The target is the FKBP-type PPIase domain of trigger factor from Mycoplasmopsis synoviae.

Target sequence: GDEVLFDFKGYIDGEAFEGGEAEDYSLVLGSAQFIAGFEEQLLGKKAGWKGEIKATFPSTYYVKNYRDKEATFEINLKEVRRVNSL

Starting nanobody, numbered sequentially along the chain: QVQLQESGGGLVQAGGSLRLSCAASERTRSIAIVGWFRQGPGKEREFAAAIYRYDGSTYYADSVKGRFTISRDNDKNTVYLQMNSLKPDDTAVYYCAAIVLPESGWVDDESTYAYWGQGTQVTVSS

Predicted starting complex, target first:
């Protein structure tokens, strides 16, 4: 999948949560490196896109306080690198 | 970008103690969990201990439980690994590593950790 470079900041119940933000994070879309539902919401977005996405922490998540919680992530998509092009 | 720097490694006799430090370069809000992994000579890198910085919850590998204590000083953006009752088998390069949420995976799985230090050597002589 495409590789993206982005900033993100996560919120649960309107409050930013510790450890839930980063700048200039590189992620290969479809790698399953982030919790389910996160990566597919960046598919098809272009560099410069800013917005919010929502994803729910799984019931088995290693941070117990966040299990089954829906988080909102503010996203600043900086770069998109295509792996293949026609 | 988060940078992690280990310190406190060295040579110690069996039965002795060392305290390792892992200092982060910035932003407590970008680091949820700090973990320690170690790699002994000819061995795979293995989990030793981790701490969730928000509530202080700790995780230990069975091989170090009762001998190692992980702790945090959030004001200094630093995590410590107190290693007591050291054995020659504890000889390894010790790496600190950090998880940013919402990384999936497990706290004892190195693939869950986004940021890694360069490592510090601990040598336990008999």
């Amino acid at each position: 999948g495409d590789e993206v470079l982005f900033d993100f900041k996560g919120y649960i119940d309107g409050e930013a949560f510790e450890g839930g933000e980063a700048e200039d994070y590189s992620l290969v879309l479809g790698s399953a490196q982030f919790i389910a539902g996160f990566e597919e919401q960046l598919l098809g977005k272009k560099a410069g896109w800013k917005g919010e996405i929502k994803a729910t922490f799984p019931s088995t998540y290693y941070v117990k306080n966040y299990r089954d919680k829906e988080a909102t992530f503010e996203i600043n998509l900086k770069e998109v690198r295509r792996v293949n092009s026609l | 970008q988060v940078q992690l720097q280990e310190s406190g490694g060295g040579l110690v006799q069996a039965g002795g103690s060392l305290r390792l430090s892992c200092a982060a370069s910035e932003r407590t809000r970008s680091i949820a969990i700090v973990g320690w992994f170690r790699q002994g000579p000819g061995k795979e890198r293995e989990f030793a201990a981790a701490i969730y910085r928000y509530d202080g919850s700790t995780y230990y590998a069975d091989s170090v439980k009762g001998r190692f204590t992980i702790s945090r000083d959030n004001d200094k953006n630093t995590v410590y690994l107190q290693m007591n009752s050291l054995k020659p088998d504890d000889t390894a390069v010790y790496y600190c590593a950090a998880i940013v949420l919402p990384e999936s995976g497990w706290v004892d799985d190195e693939s869950t950790y986004a940021y890694w230090g360069q490592g510090t050597q601990v040598t336990v002589s008999s």

Nothing here is measured in a lab: every structure and every outcome is a computer prediction.

## Variant 1: S30L

The predicted affinity of S30L comes out far behind the starting design's. The original CDR1 serine hydrogen-bonds to the backbone of target E21. Leucine is bulkier and has no hydroxyl for that bond, which may be why the model can no longer place the nanobody reliably.

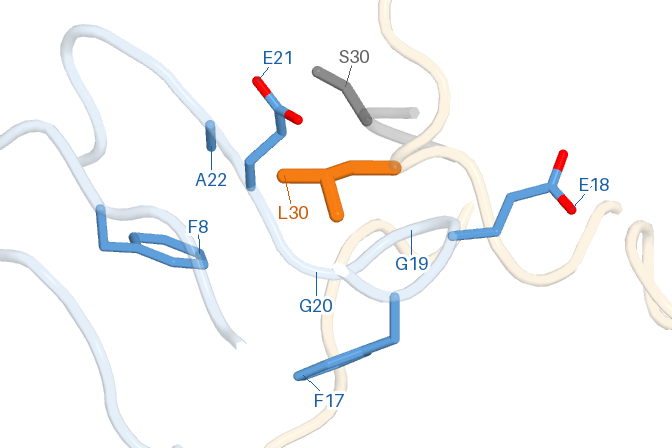
S30L laid onto the earlier pose near target G19, G20 and E21, with the old side chain gray, the new one orange and target residues blue. Each close-up shows one of several predicted models, with close polar atoms joined by dashes; the text goes by what most predictions agree on, which may be fewer bonds.

## Variant 2: L101D

Set against the starting design, L101D is predicted to bind far more weakly. This CDR3 leucine nestles among target F17, G19, Y61, Y62, V63 and Y66. With aspartate, no convincing complex emerges, probably because burying a charge among such oily side chains is costly.

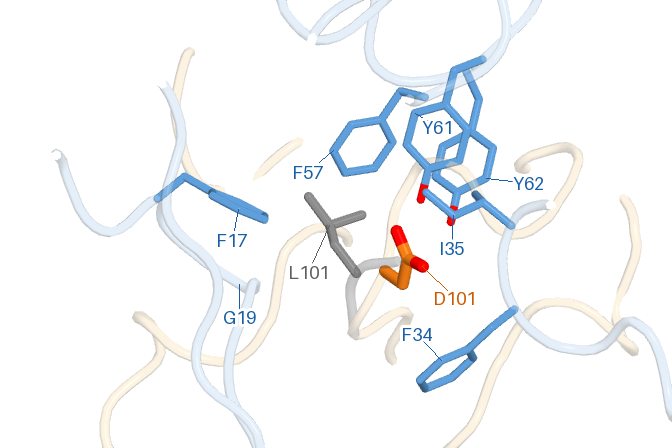
L101D laid onto the earlier pose, near target F17, Y61 and Y62.

## Variant 3: S104T

S104T is worth a look because it impairs predicted binding. Like the CDR3 serine, threonine hydrogen-bonds to the backbone of target A32 and Q33, and it adds contact with target F34. Elsewhere, binder V100 loses target Y25 and binder T112 loses target Y62, suggesting that the extra methyl nudges the loop.

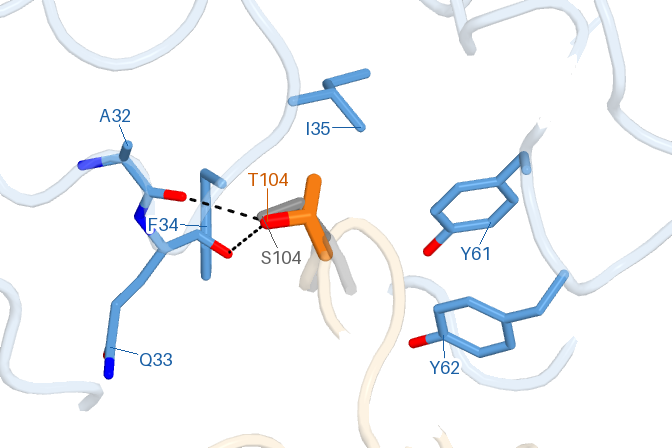
S104T beside target A32, Q33, F34 and I35.

## Variant 4: Y52D

Per the model, binding moves downward after Y52D. The CDR2 tyrosine rests against target V63 and hydrogen-bonds to target Y66. Aspartate seems too short for either job: it only grazes the valine, and the bond is gone.

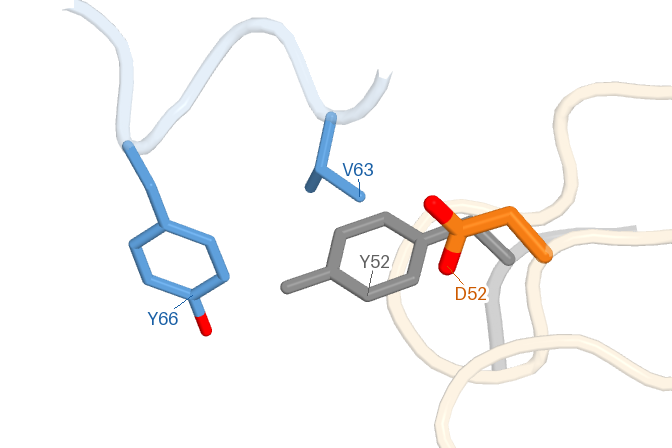
Y52D with target V63 and Y66.

## Variant 5: A114S

For A114S, we'd expect stronger binding than the starting design's. The CDR3 alanine already touches target Y25. Serine keeps that contact and adds a hydrogen bond to the same tyrosine with little extra bulk, a likely source of the gain. This becomes the best design so far.

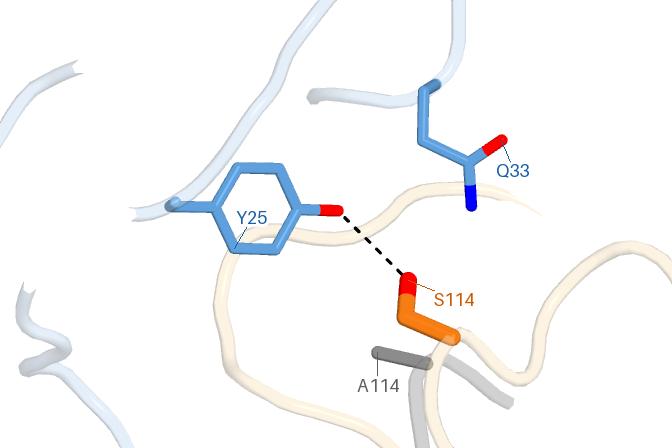
A114S near target Y25 and Q33.

## Variant 6: E103R

The computed affinity of E103R comes out ahead of the best design so far. The CDR3 glutamate hydrogen-bonds to target Y25 and lies against target F34, while its backbone bonds to target Y61 and Y62. Arginine keeps all of this and adds packing and a hydrogen bond with target Q33, although binder S111 loses its backbone bond there.

The longer reach may help, as may trading a negative charge for a positive one on an acidic target. E103R is carried forward with A114S.

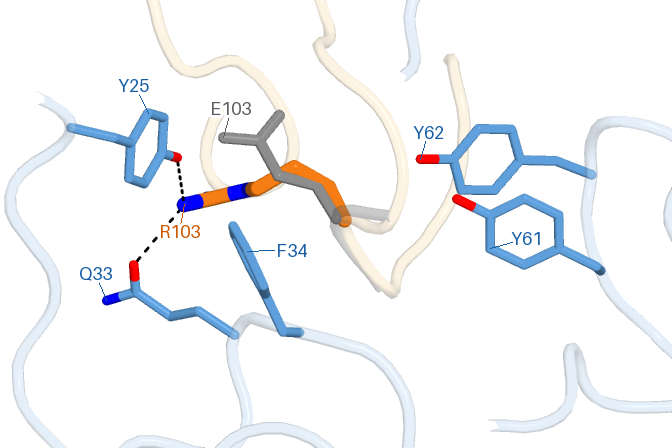
E103R among target Y25, Q33 and F34.

## Variant 7: S114W

Compared with the best design so far, S114W has far inferior modelled binding. Serine fits closely against target Y25 and bonds to it, whereas tryptophan leaves the binding mode uncertain. There is probably no room for its double ring, and serine stays.

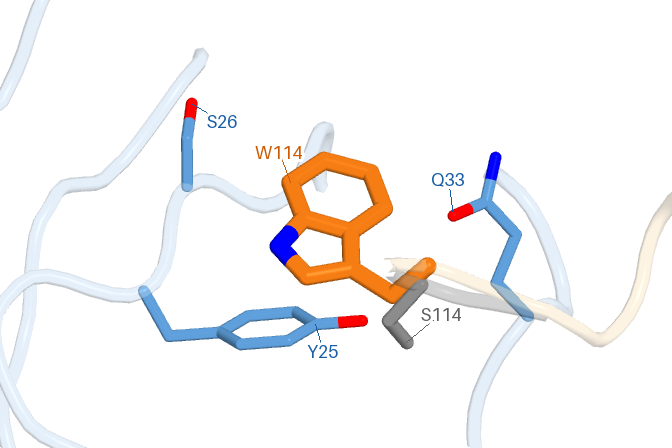
S114W laid onto the earlier pose, near target Y25, S26 and Q33.

## Variant 8: P102G

P102G deserves a look because it severely impairs predicted binding. This CDR3 proline sits in a hydrophobic pocket formed by target F8, F34, I35, F38, F57 and F73. Glycine would leave the pocket empty and loosen the loop, which could explain why no dependable pose appears.

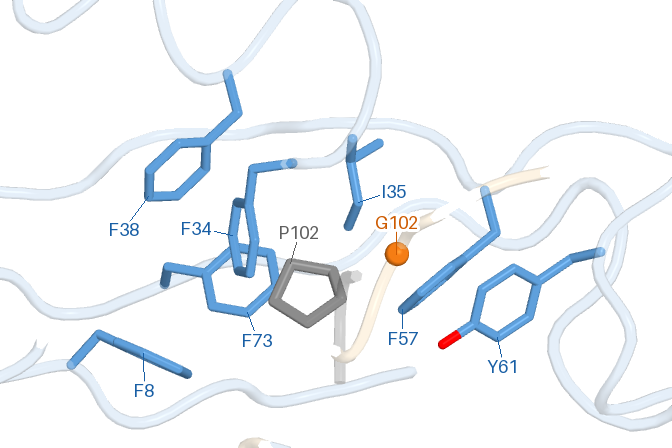
P102G with target F8, F34, I35, F38, F57 and F73.

## Variant 9: A32N, V100A and S104Y

After A32N, V100A and S104Y, modelled binding moves sharply downward. Beforehand, binder A32 in CDR1 touches target G19, binder V100 in CDR3 touches target F8 and Y25, and binder S104 bonds to the target backbone. The new complex is too uncertain to read, so no single swap can be blamed.

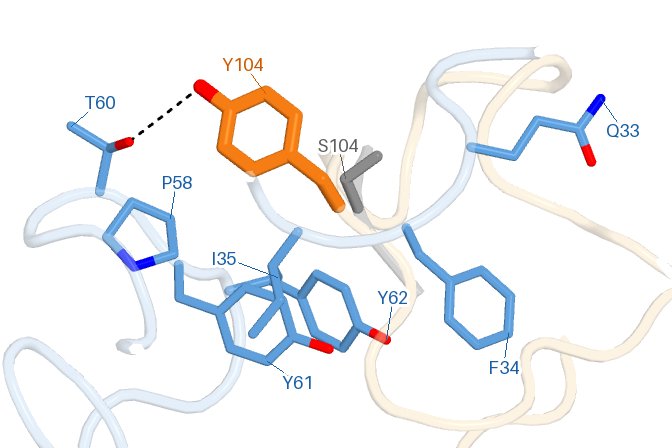
S104Y near target Q33, F34, I35 and Y61.

## Variant 10: I33D, G105Y and W106Y

With I33D, G105Y and W106Y, we'd expect much weaker binding than the best design so far. In CDR1, aspartate replaces isoleucine's packing against target Y62 with a hydrogen bond. In CDR3, the new Y105 presses on that same tyrosine, while position 106 loses its faint contacts.

The nanobody shifts, and despite new CDR2 contacts, CDR1 loses its bonds to the backbone of target G19 and E21. Rebuilding the surface around target Y62 may displace the binder, but the three effects can't be separated.

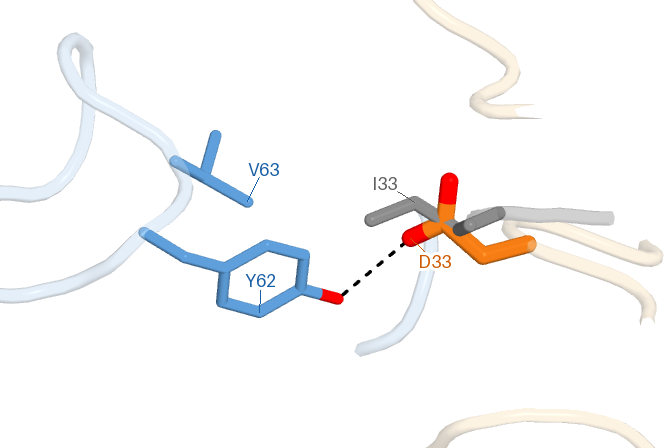
I33D beside target Y62 and V63.

## Variant 11: T112I

The predicted affinity of T112I comes out behind the best design so far. Both side chains lean on target Y62 from CDR3. Binder W106 gains contact with that tyrosine, and binder R103 moves its hydrogen bond from the side chain of target Q33 to its backbone. These small changes don't clearly explain the loss.

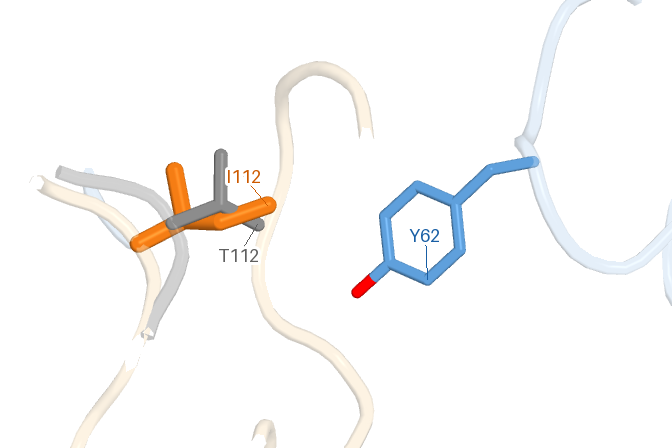
T112I beside target Y62.

## Variant 12: R29S, A32S and I33V

Set against the best design so far, the CDR1 combination R29S, A32S and I33V has inferior predicted binding. Binder S29 keeps the backbone bond to target G19 and adds a hydrogen bond to target E21. However, binder S32 and V33 only brush target G19 and Y62, respectively, where their predecessors sit snugly. Looser packing is a plausible cause, though no swap is tested alone.

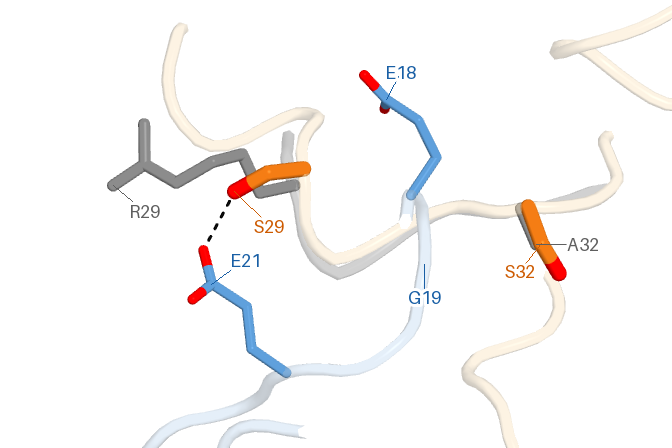
R29S and A32S near target E18, G19 and E21.

## Variant 13: V100F

V100F is of interest because it greatly weakens computed binding. Phenylalanine keeps valine's contacts with target F8 and Y25 and reaches target F34 too. But binder S104 loses its side-chain bonds to the target backbone, and binder S114 loses its bond to target Y25. The larger ring appears to push its neighbours out of position.

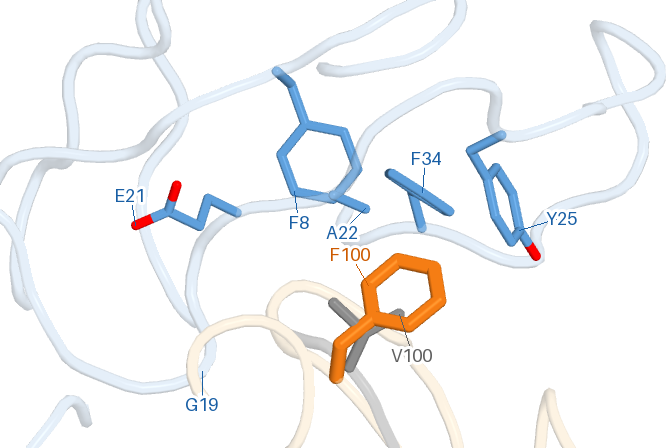
V100F among target F8, Y25 and F34.

## Variant 14: P102F

According to the model, binding falls steeply after P102F. An aromatic ring might seem suited to the target's phenylalanine-lined pocket, yet the nanobody no longer docks convincingly. Hydrophobicity alone is apparently insufficient, and proline's compact shape and constrained backbone probably matter too.

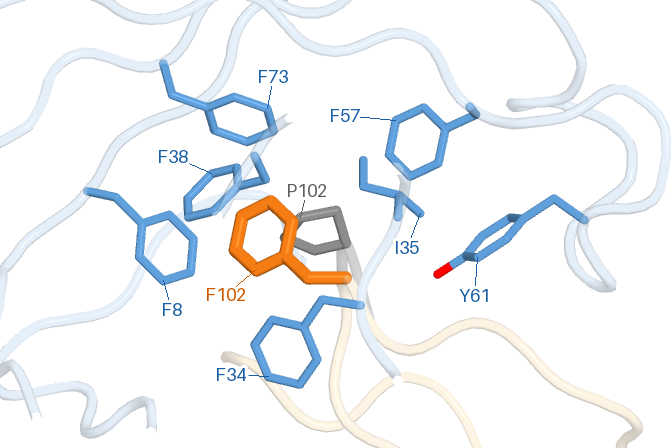
P102F with target F8, F34, F38, F57 and F73.

## Variant 15: Y54S, V100T and S111R

For Y54S, V100T and S111R together, we'd expect stronger binding than the best design so far. In CDR2, S54 gives up most of tyrosine's contact with target E18. In CDR3, T100 keeps target F8 but loses target Y25, and position 111 has no lasting contact before or after. Binder Y52 also loses its bond to target Y66.

The contacts don't explain the gain. Extra positive charge might suit the acidic target, but no swap can be credited individually. All three are carried forward.

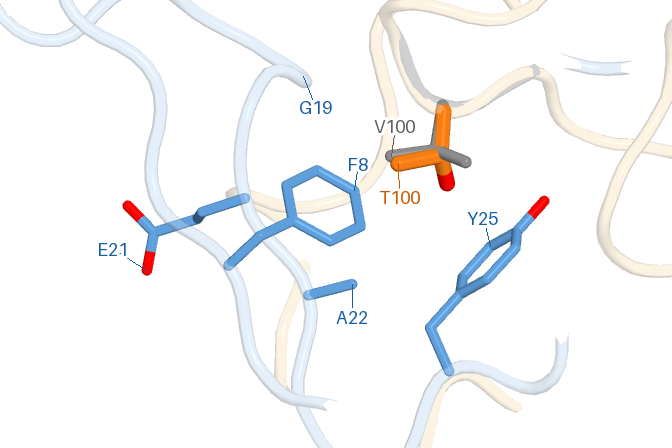
V100T near target F8 and Y25.

## Variant 16: S104H

The modelled affinity of S104H comes out even with the best design so far. Histidine keeps the backbone-to-backbone bond with target Q33, loses serine's side-chain bonds, and rests on target F34 instead of I35. The new packing may offset the losses. Serine stays.

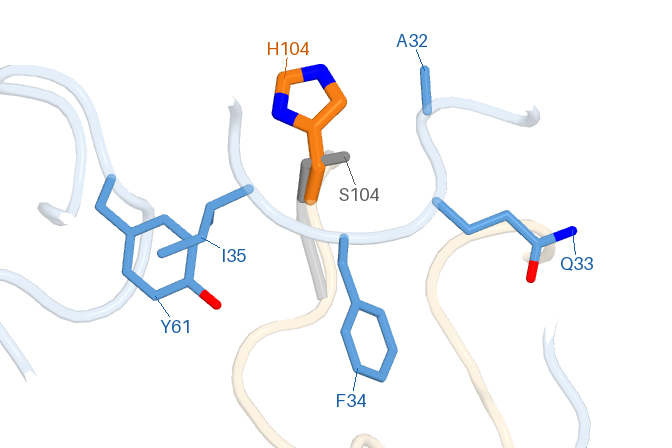
S104H beside target A32, Q33, F34 and I35.

## Variant 17: R103K

In predicted binding, R103K is indistinguishable from the best design so far. Lysine retains the packing with target Q33 and F34 and the backbone bonds to target Y61 and Y62. Arginine's hydrogen bonds to target Y25 and Q33 disappear, as does binder Y115's contact with target Y25. This suggests that a long, positive side chain matters more than those particular bonds. Arginine is kept.

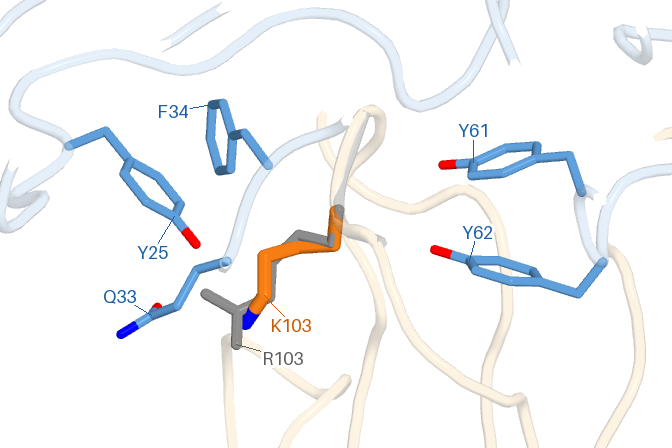
R103K among target Y25, Q33 and F34.

## Variant 18: I33L, L101A and P102R

The trio I33L, L101A and P102R merits a look because it badly impairs predicted binding. It reshapes a contact with target Y62, trims the buried leucine and puts a charge where proline meets the hydrophobic pocket. No reliable pose results, and any of the three could contribute.

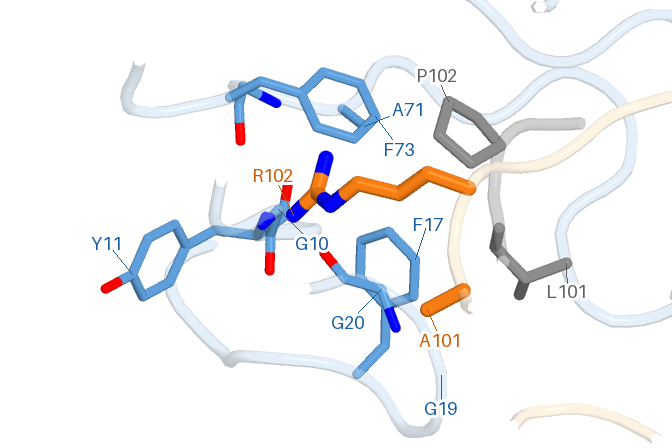
P102R and L101A laid onto the earlier pose, near target F17, G19 and F73.

## Variant 19: R27K, R53N and P102W

Per the model, binding drops a long way after R27K, R53N and P102W. Beforehand, R27 in CDR1 and R53 in CDR2 form salt bridges with target E23 and E18, respectively. Afterwards, the nanobody's placement is unclear. Given the other swaps at binder position 102, losing proline is a likely cause, though it isn't isolated here.

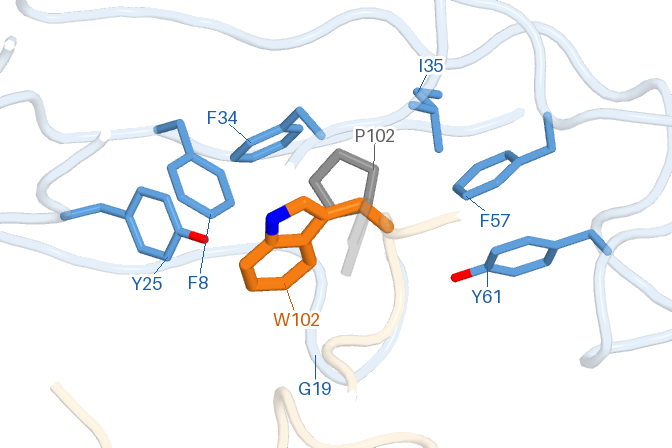
P102W with target F8, F34, I35 and F57.

## What this target wants

The best design overall is variant 15, which carries Y54S, V100T, E103R, S111R and A114S. It has a confidently modelled interface and is predicted to bind far better than the start.

Final sequence: QVQLQESGGGLVQAGGSLRLSCAASERTRSIAIVGWFRQGPGKEREFAAAIYRSDGSTYYADSVKGRFTISRDNDKNTVYLQMNSLKPDDTAVYYCAAITLPRSGWVDDERTYSYWGQGTQVTVSS

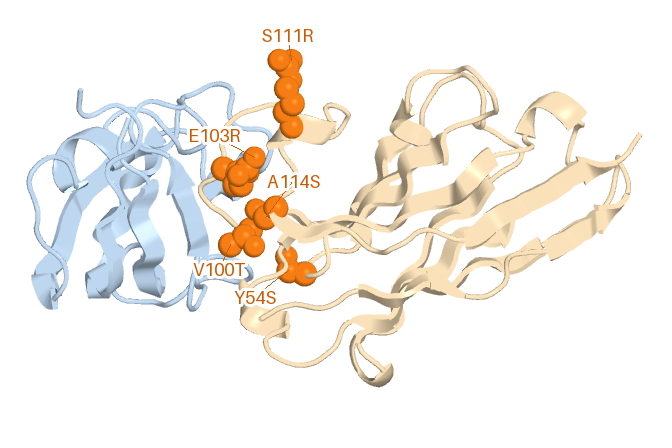
The final complex, with the target pale blue, the binder pale orange and side chains that differ from the start as orange spheres.

The predictions favor a CDR3 anchored by L101 and P102, with leucine against target F17, Y61 and Y62 and proline in the phenylalanine-rich pocket. Around that pair, they favor a compact valine or threonine at binder position 100, a long positive side chain at 103, and a small serine at 114 that can bond to target Y25. At binder position 104, serine and histidine do equally well, while threonine does worse than serine.

Outside that stretch, the predictions favor keeping binder S30 for its bond to the target backbone, Y52 against target V63, and T112 against target Y62. Binder I33 and the salt bridges from binder R27 and R53 also look useful, though none is tested alone.

The changes to avoid, on this computed evidence, are replacing the proline, putting an acid in place of the anchoring leucine, and adding bulky side chains at binder positions 30, 100 or 114. An added contact can still lower predicted binding if it disturbs the ones around it.